The target is an HTH cro/C1-type domain-containing protein from Lactobacillus helveticus.

Target sequence: MNIGKKLKYLRLSLGLNRKQFAHGVVNETYLAYVENEEGKIRAKDLIAILNQNHLSIIAFLADFGNIQSDSFFMRIKQMMLFLIKMYKNCSN

Starting minibinder sequence: DDMEKKILAVLGVIATFYIIVKNAKEEYVRDLIELGGEFLELAMEKNKMSEEQQKGFKKFFKTMMKLALKKKGLDADDYEDIFDNI

A model of the two together, with the target as the first chain:
Amino acid sequence: MNIGKKLKYLRLSLGLNRKQFAHGVVNETYLAYVENEEGKIRAKDLIAILNQNHLSIIAFLADFGNIQSDSFFMRIKQMMLFLIKMYKNCSN
Amino acid sequence: DDMEKKILAVLGVIATFYIIVKNAKEEYVRDLIELGGEFLELAMEKNKMSEEQQKGFKKFFKTMMKLALKKKGLDADDYEDIFDNI
Repeated sequence: MNIGKKLKYLRLSLGLNRKQFAHGVVNETYLAYVENEEGKIRAKDLIAILNQNHLSIIAFLADFGNIQSDSFFMRIKQMMLFLIKMYKNCSN
Repeated sequence: DDMEKKILAVLGVIATFYIIVKNAKEEYVRDLIELGGEFLELAMEKNKMSEEQQKGFKKFFKTMMKLALKKKGLDADDYEDIFDNI
């Protein structure tokens, strides 16, 4: 199962057809190809669709890791502290 | 300072996708790394990273994705085709 299938299930869970979900911000045929695993979703289009439907991109992505949203933000903060240290050390 | 905030924003994308890829089912990993590369590009463009900074962030992203693959018991060599495109 790829990202497009998860996007399809999200749309169906909202009771929306593709025209409603696309909000005219992405091509409806393109969305159908993505949902049927015939094409890959681009980051720009994913952001646009989710924003128009008032959905969190972070919550959508966190679902792939089976991570609760509050735990996900804590893990990001911890990783950011580690990455900042690595980035500063490599700059020297 | 404004440059530090911009660097943190780009590192935030790398951190986010490291955690996601490390914990995702194997069947999503290729798509998530590719998507992560696109999010990285958008973040670097939005934050006006220089060409040299972009080269560094791409190398760092790939290193972190390879680390995530290793943590999952996956062979990073099986994913070199998508890393070559980032």

All structures and effects on binding described here are computed, not measured.

The variant p.Tyr28Glu + p.Leu35Glu is predicted to be highly damaging relative to the starting design, which remains the template (the best design so far). In the binder's second helix, Tyr28 lies against target Met1, Asn2 and Phe64, and Leu35 against target Ile3, Ala43 and Leu46. The variant yields no reliable complex, plausibly because charge is costly on this largely nonpolar surface, although the two changes cannot be separated.

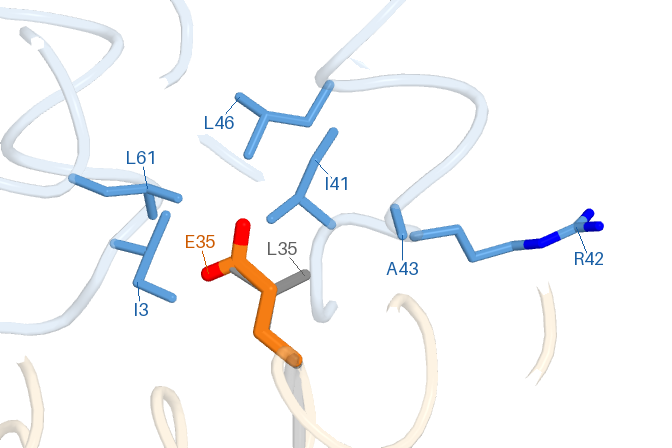
The p.Leu35Glu change is overlaid on the template pose near target Ile3, Ala43 and Leu46, with the old side chain gray, the new one orange and target residues blue. In every panel, a dashed line is a polar contact in that particular model; only those that persist from model to model count as bonds in the text.

With p.Asp31Glu + p.Glu38Pro, predicted binding is much weaker, and the template is kept. Binder Asp31 touches target Ile3, while Glu38 rests on target Arg42 and hydrogen-bonds to the backbone of Ala43. No dependable pose is found. Proline cannot form that bond and tends to distort helices, making it the likelier cause.

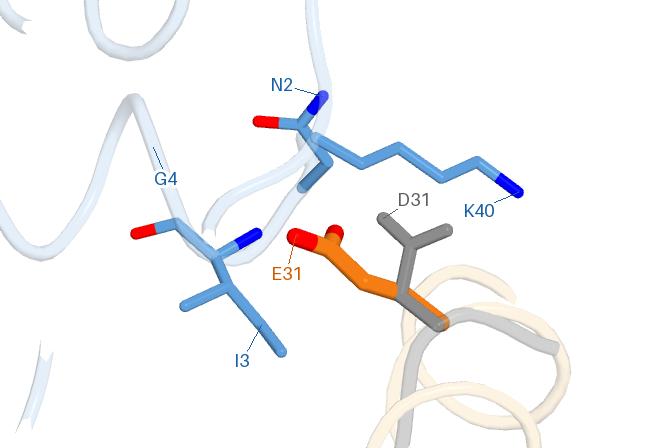
The p.Asp31Glu change is overlaid on the template pose near target Asn2, Ile3 and Lys40.

The single change p.Leu32Glu sharply lowers predicted affinity and is discarded. Binder Leu32 sits against target Ile3 and Phe64, and with glutamate there the binder cannot be placed reliably. Burying a carboxylate beside these hydrophobic side chains would strip it of water without offering a partner.

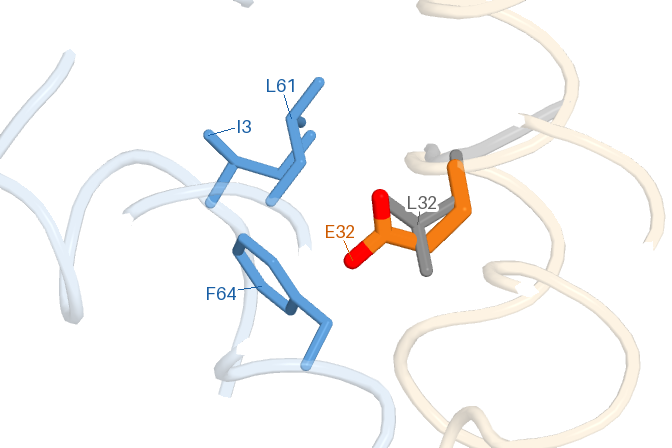
The p.Leu32Glu change is overlaid on the template pose near target Ile3, Leu61 and Phe64.

The combination p.Ile20Val + p.Glu27Val is predicted to be advantageous and becomes the template. In the binder's first helix, Val20 keeps the contacts of isoleucine with target Leu61 and Phe72. Residue 27 only grazes target Met1, before and after. Binder Phe39 gains contact with target Leu46, perhaps through slightly closer seating, but the contacts do not reveal which change helps.

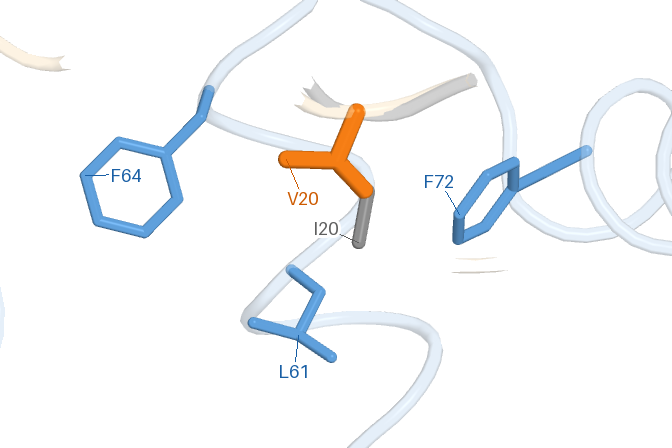
The p.Ile20Val change is shown with target Leu61, Phe64 and Phe72.

For p.Phe39Ile + p.Phe57Trp, predicted affinity is essentially unchanged, so the template stays. Binder Ile39 retains target Ile47 and Ile57 but not Ala43 and Leu46, which phenylalanine also reaches. In the third helix, Trp57 meets target Tyr87 as Phe57 does. Both positions remain hydrophobic, which may explain why the pair is tolerated.

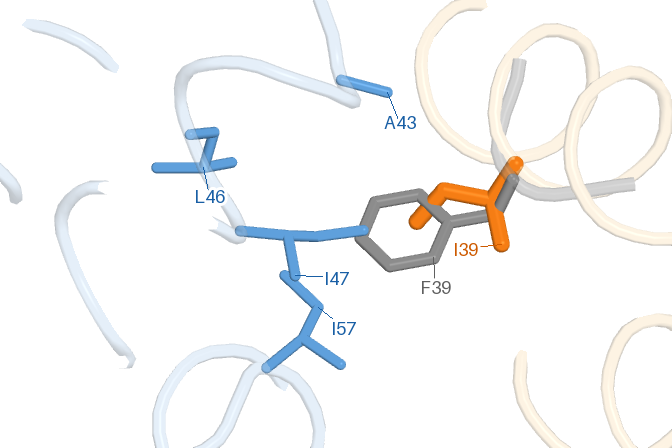
The p.Phe39Ile change is shown with target Ala43, Leu46, Ile47 and Ile57.

The variant p.Leu11Tyr + p.Asn23His is predicted to bind more weakly and is not retained. Binder Leu11 fits among target Met80, Ile84 and Tyr87, whereas Tyr11 makes no stable contact. His23 touches target Ile67, as asparagine does. The pose shifts, and binder Leu8 and Ile14 lose their hold on the same target helix, suggesting that tyrosine is too bulky for the leucine site.

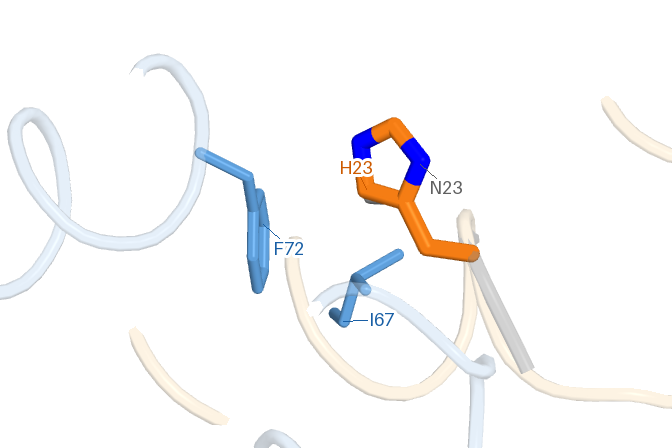
The p.Asn23His change is shown near target Ile67 and Phe72, with the template overlaid on the new pose.

Predicted affinity decreases steeply with p.Ile19Thr + p.Leu35Ser, which is rejected. Binder Ile19 normally contacts target Phe72, Arg75 and Ile76, and Leu35 covers the patch around target Ile3 and Leu46. The variant has no credible pose. Small hydroxyl-bearing side chains probably leave these surfaces poorly covered, and either change could be responsible.

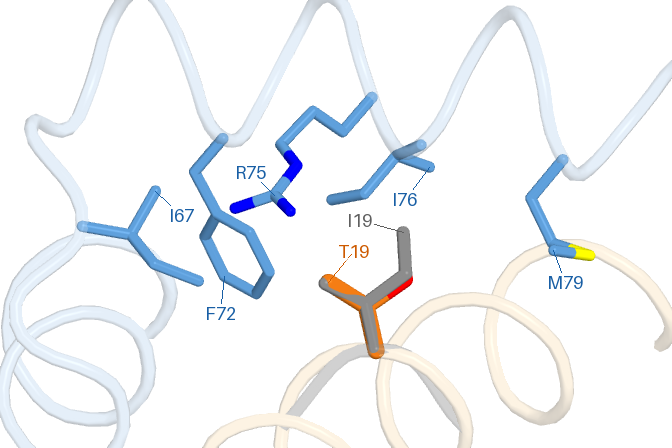
The p.Ile19Thr change is overlaid on the template pose near target Phe72, Arg75 and Ile76.

Introduced alone, p.Gly56Ile is predicted to be damaging, and the template is unchanged. Neither residue at this third-helix position contacts the target consistently. However, binder Leu11 loses target Ile84 and Tyr87, and Ile14 loses target Leu83. The added bulk appears to disturb neighboring packing without supplying any of its own.

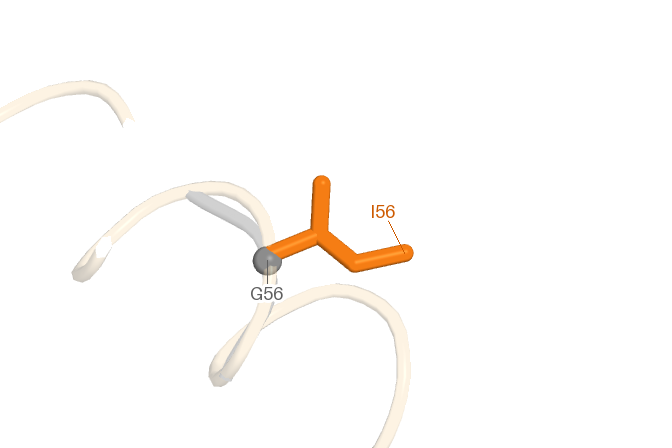
The p.Gly56Ile change is shown with the template overlaid on the new pose and no target residue near enough to draw.

Predicted binding is weaker for p.Ile19Val, which is also set aside. Binder Val19 keeps target Phe72 but exchanges Arg75 and Ile76 for Ile67 and Phe73 as the pose moves. Binder Lys22 and Asn23 form polar contacts with target Asp70, while Leu8 and Leu11 lose target Ile84. The extra carbon of isoleucine therefore seems to help hold the first helix in register.

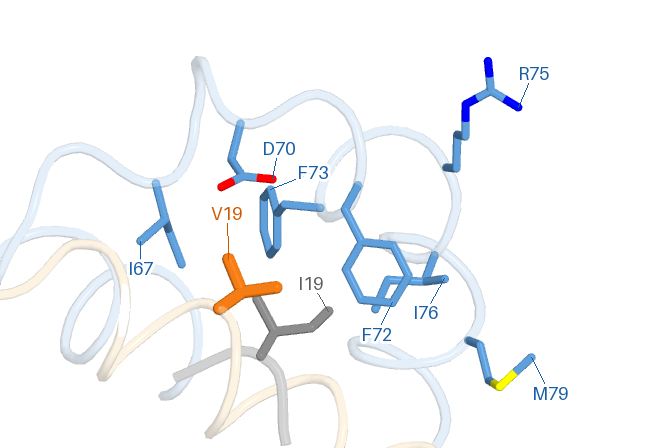
The p.Ile19Val change is shown with target Ile67, Phe72, Phe73, Arg75 and Ile76.

The pair p.Glu38Phe + p.Phe57Glu is predicted to bind far more weakly and is dropped. It removes the binder's hydrogen bond to the backbone of target Ala43 and substitutes a charge for the ring that meets target Tyr87. No reliable complex results, and both changes are plausible chemical mismatches.

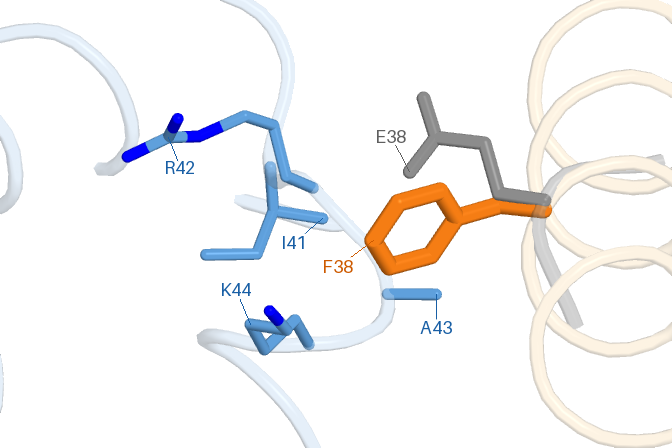
The p.Glu38Phe change is overlaid on the template pose near target Arg42, Ala43 and Lys44.

With p.Ala15Trp + p.Leu35Trp, predicted affinity is much lower, and the template stands. Binder Ala15 lies against target Met79 and Met80, but Trp15 retains only Met79. Trp35 gives up target Ala43, reaches Ile41, Phe60 and Leu61, and hydrogen-bonds to the Ile41 backbone. Meanwhile, binder Ile14, Tyr18 and Ile19 all lose contacts. The large rings may wedge the partners apart, outweighing the local gains.

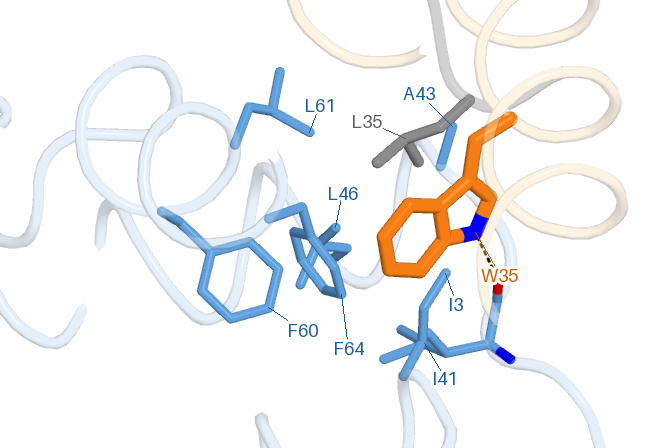
The p.Leu35Trp change is shown with target Ile3, Ile41, Leu46, Phe60 and Leu61.

The variant p.Tyr28Trp + p.Phe39Leu gives weaker predicted binding and is not adopted. Binder Trp28 preserves the contacts of tyrosine with target Met1, Asn2, Lys6 and Phe64. Leu39 keeps target Ala43 and Ile47 but loses Leu46 and Ile57. Poorer filling here may contribute, though Ile39 also sheds contacts in a tolerated variant, so the cause is uncertain.

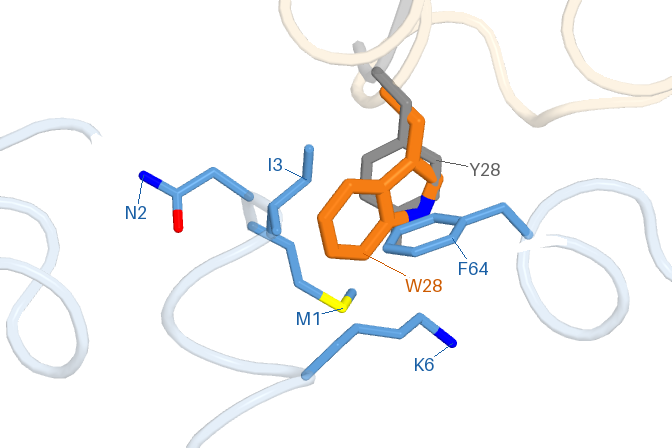
The p.Tyr28Trp change is shown with target Met1, Asn2, Lys6 and Phe64.

On its own, p.Glu38Trp is predicted to be severely damaging and is discarded. The binder loses the carboxylate that sits beside target Arg42 and bonds to the Ala43 backbone, and no trustworthy pose remains. This isolates position 38 as sensitive, whether through the lost polar interaction, the added bulk or both.

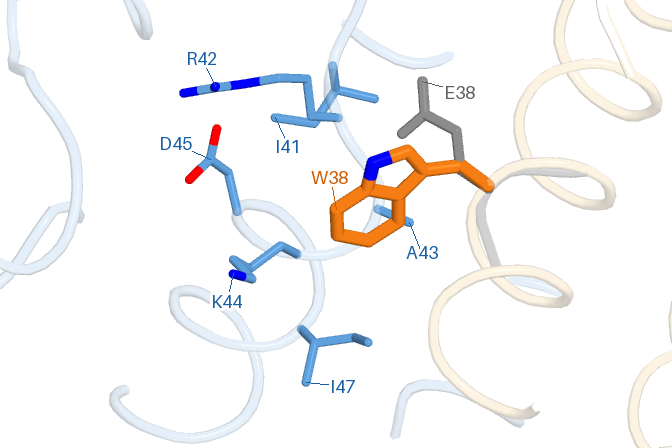
The p.Glu38Trp change is overlaid on the template pose near target Arg42, Ala43 and Lys44.

Predicted affinity increases with p.Asn23Glu + p.Phe60Met, and both changes enter the template. Binder Glu23 keeps target Ile67 and adds a salt bridge to target Arg75. Met60 maintains the contacts of phenylalanine with target Leu83, Met86 and Tyr87, while binder Leu11 trades target Tyr87 for Leu83. The new charge pair is an appealing explanation, but the flexible methionine may also contribute.

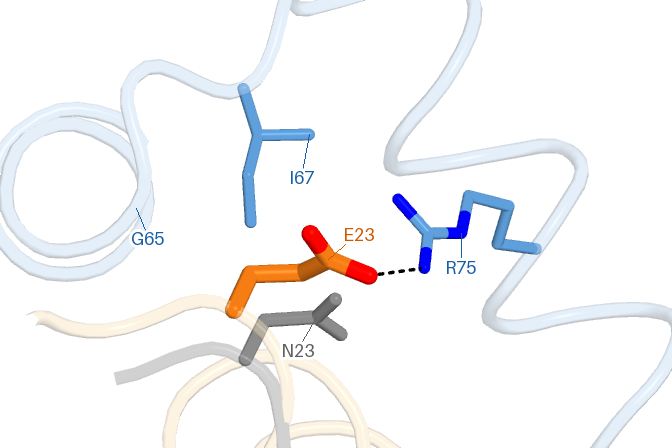
The p.Asn23Glu change is shown with target Gly65, Ile67 and Arg75.

For p.Lys22Asp + p.Glu38Met, predicted binding is far weaker, and neither change is carried forward. Binder Asp22 replaces a like-charge approach to target Arg75 with a salt bridge. Met38, however, only brushes target Ala43, forfeiting the backbone hydrogen bond and the salt bridge that Glu38 makes with target Arg42 in this template. That loss probably dominates, consistent with the other replacements of Glu38.

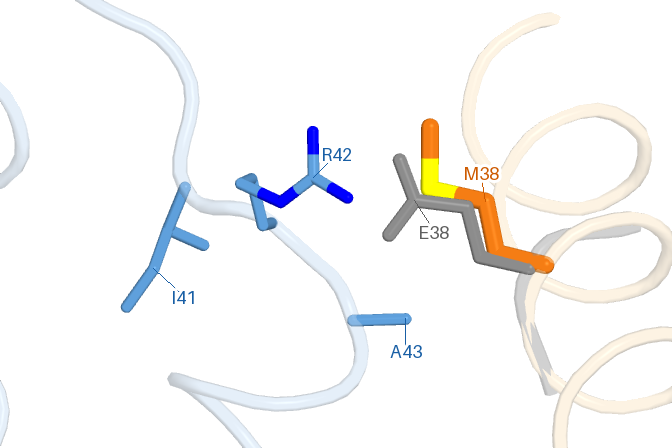
The p.Glu38Met change is shown with target Ile41, Arg42 and Ala43.

The combination p.Val27Lys + p.Tyr28Glu is predicted to be tolerated, with no clear gain, so the template is retained. Binder Lys27 loses the contact of valine with target Met1. Glu28 still touches target Phe64 and hydrogen-bonds to the Met1 backbone. This edge of the interface seems to accept polar residues, pointing to p.Leu35Glu as the main fault in the first variant, although the templates differ.

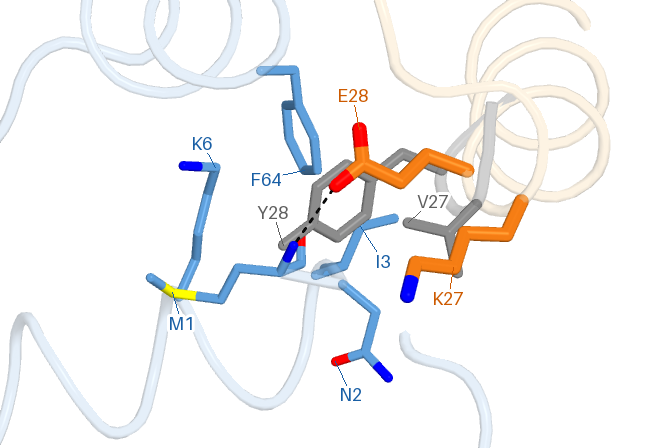
The p.Val27Lys and p.Tyr28Glu changes are shown with target Met1, Asn2, Lys6 and Phe64.

The variant p.Val20Leu + p.Leu32Ala has much lower predicted affinity and is rejected. It alters the binder side chain facing target Leu61 and Phe72 and shortens the one facing target Ile3 and Phe64. No convincing complex is obtained. Alanine may leave a cavity, in keeping with the sensitivity of Leu32, but a poor fit of Leu20 cannot be excluded.

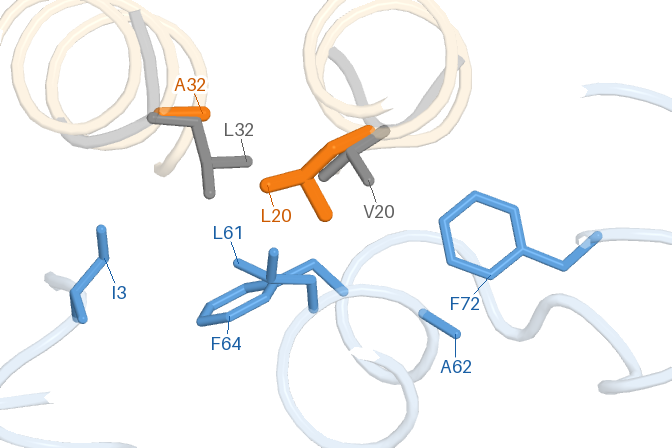
The p.Val20Leu and p.Leu32Ala changes are overlaid on the template pose near target Ile3, Leu61, Phe64 and Phe72.

Tested again on the current template, p.Gly56Ile is predicted to bind more tightly and is adopted. Where glycine makes no lasting contact, binder Ile56 now lies against target Tyr87, Cys90 and Ser91. Binder Leu11 regains target Tyr87, and Gln53 hydrogen-bonds to it. The templates for the two tests differ only by p.Asn23Glu + p.Phe60Met. Met60, one helical turn away, may provide room that phenylalanine does not, though this is not tested separately.

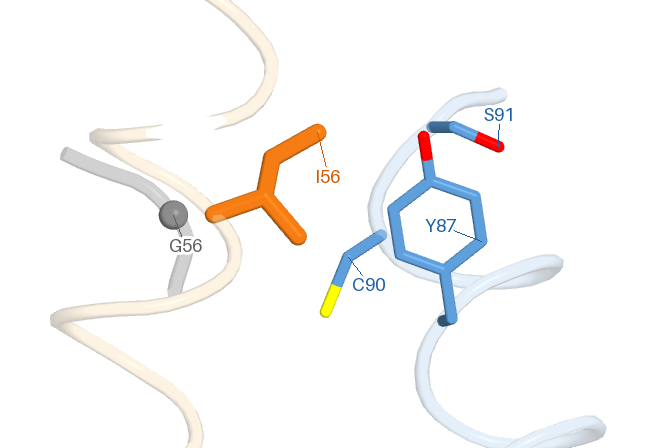
The p.Gly56Ile change is shown with target Tyr87, Cys90 and Ser91.

The best design overall carries p.Ile20Val + p.Asn23Glu + p.Glu27Val + p.Gly56Ile + p.Phe60Met. Its interface is modelled with confidence, and its predicted binding is much stronger than that of the starting design.

Final sequence: DDMEKKILAVLGVIATFYIVVKEAKEVYVRDLIELGGEFLELAMEKNKMSEEQQKIFKKMFKTMMKLALKKKGLDADDYEDIFDNI

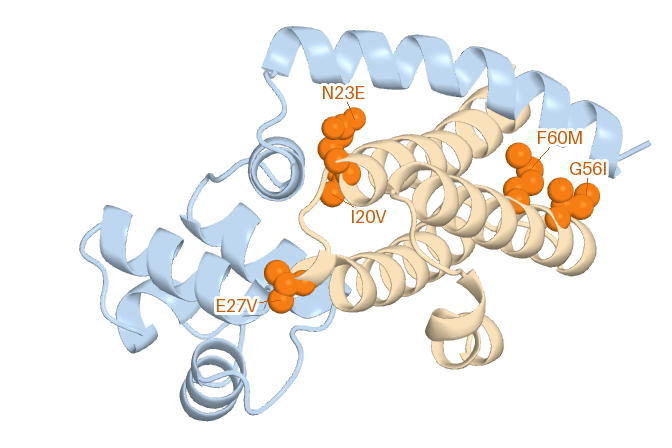
The whole final complex is shown with the target pale blue, the binder pale orange and the side chains that differ from the start as orange spheres.

For this target, the predictions favor closely fitted hydrophobic side chains supported by well-placed acidic ones. On the binder's first helix, Leu11, a small Ala15 and Ile19 suit the target surface from Phe72 to Tyr87, with valine or isoleucine at position 20 facing target Leu61 and Phe72. On the second, Leu32, Leu35 and a hydrophobic residue at 39, such as phenylalanine, cover target Ile3, Leu46, Ile47 and Phe64. On the third, an aromatic residue at 57 meets target Tyr87, and Ile56 extends the packing in the template containing Met60 and Glu23.

Glu38 is favored beside target Arg42 and the Ala43 backbone, as every variant replacing it is predicted to bind far more weakly. Glu23 complements target Arg75, while positions 27 and 28 appear more permissive. The predictions argue against charged or small polar residues in the hydrophobic center, against shortening Ile19, and against large rings at 11, 15 or 35, although several of these preferences rest on paired changes.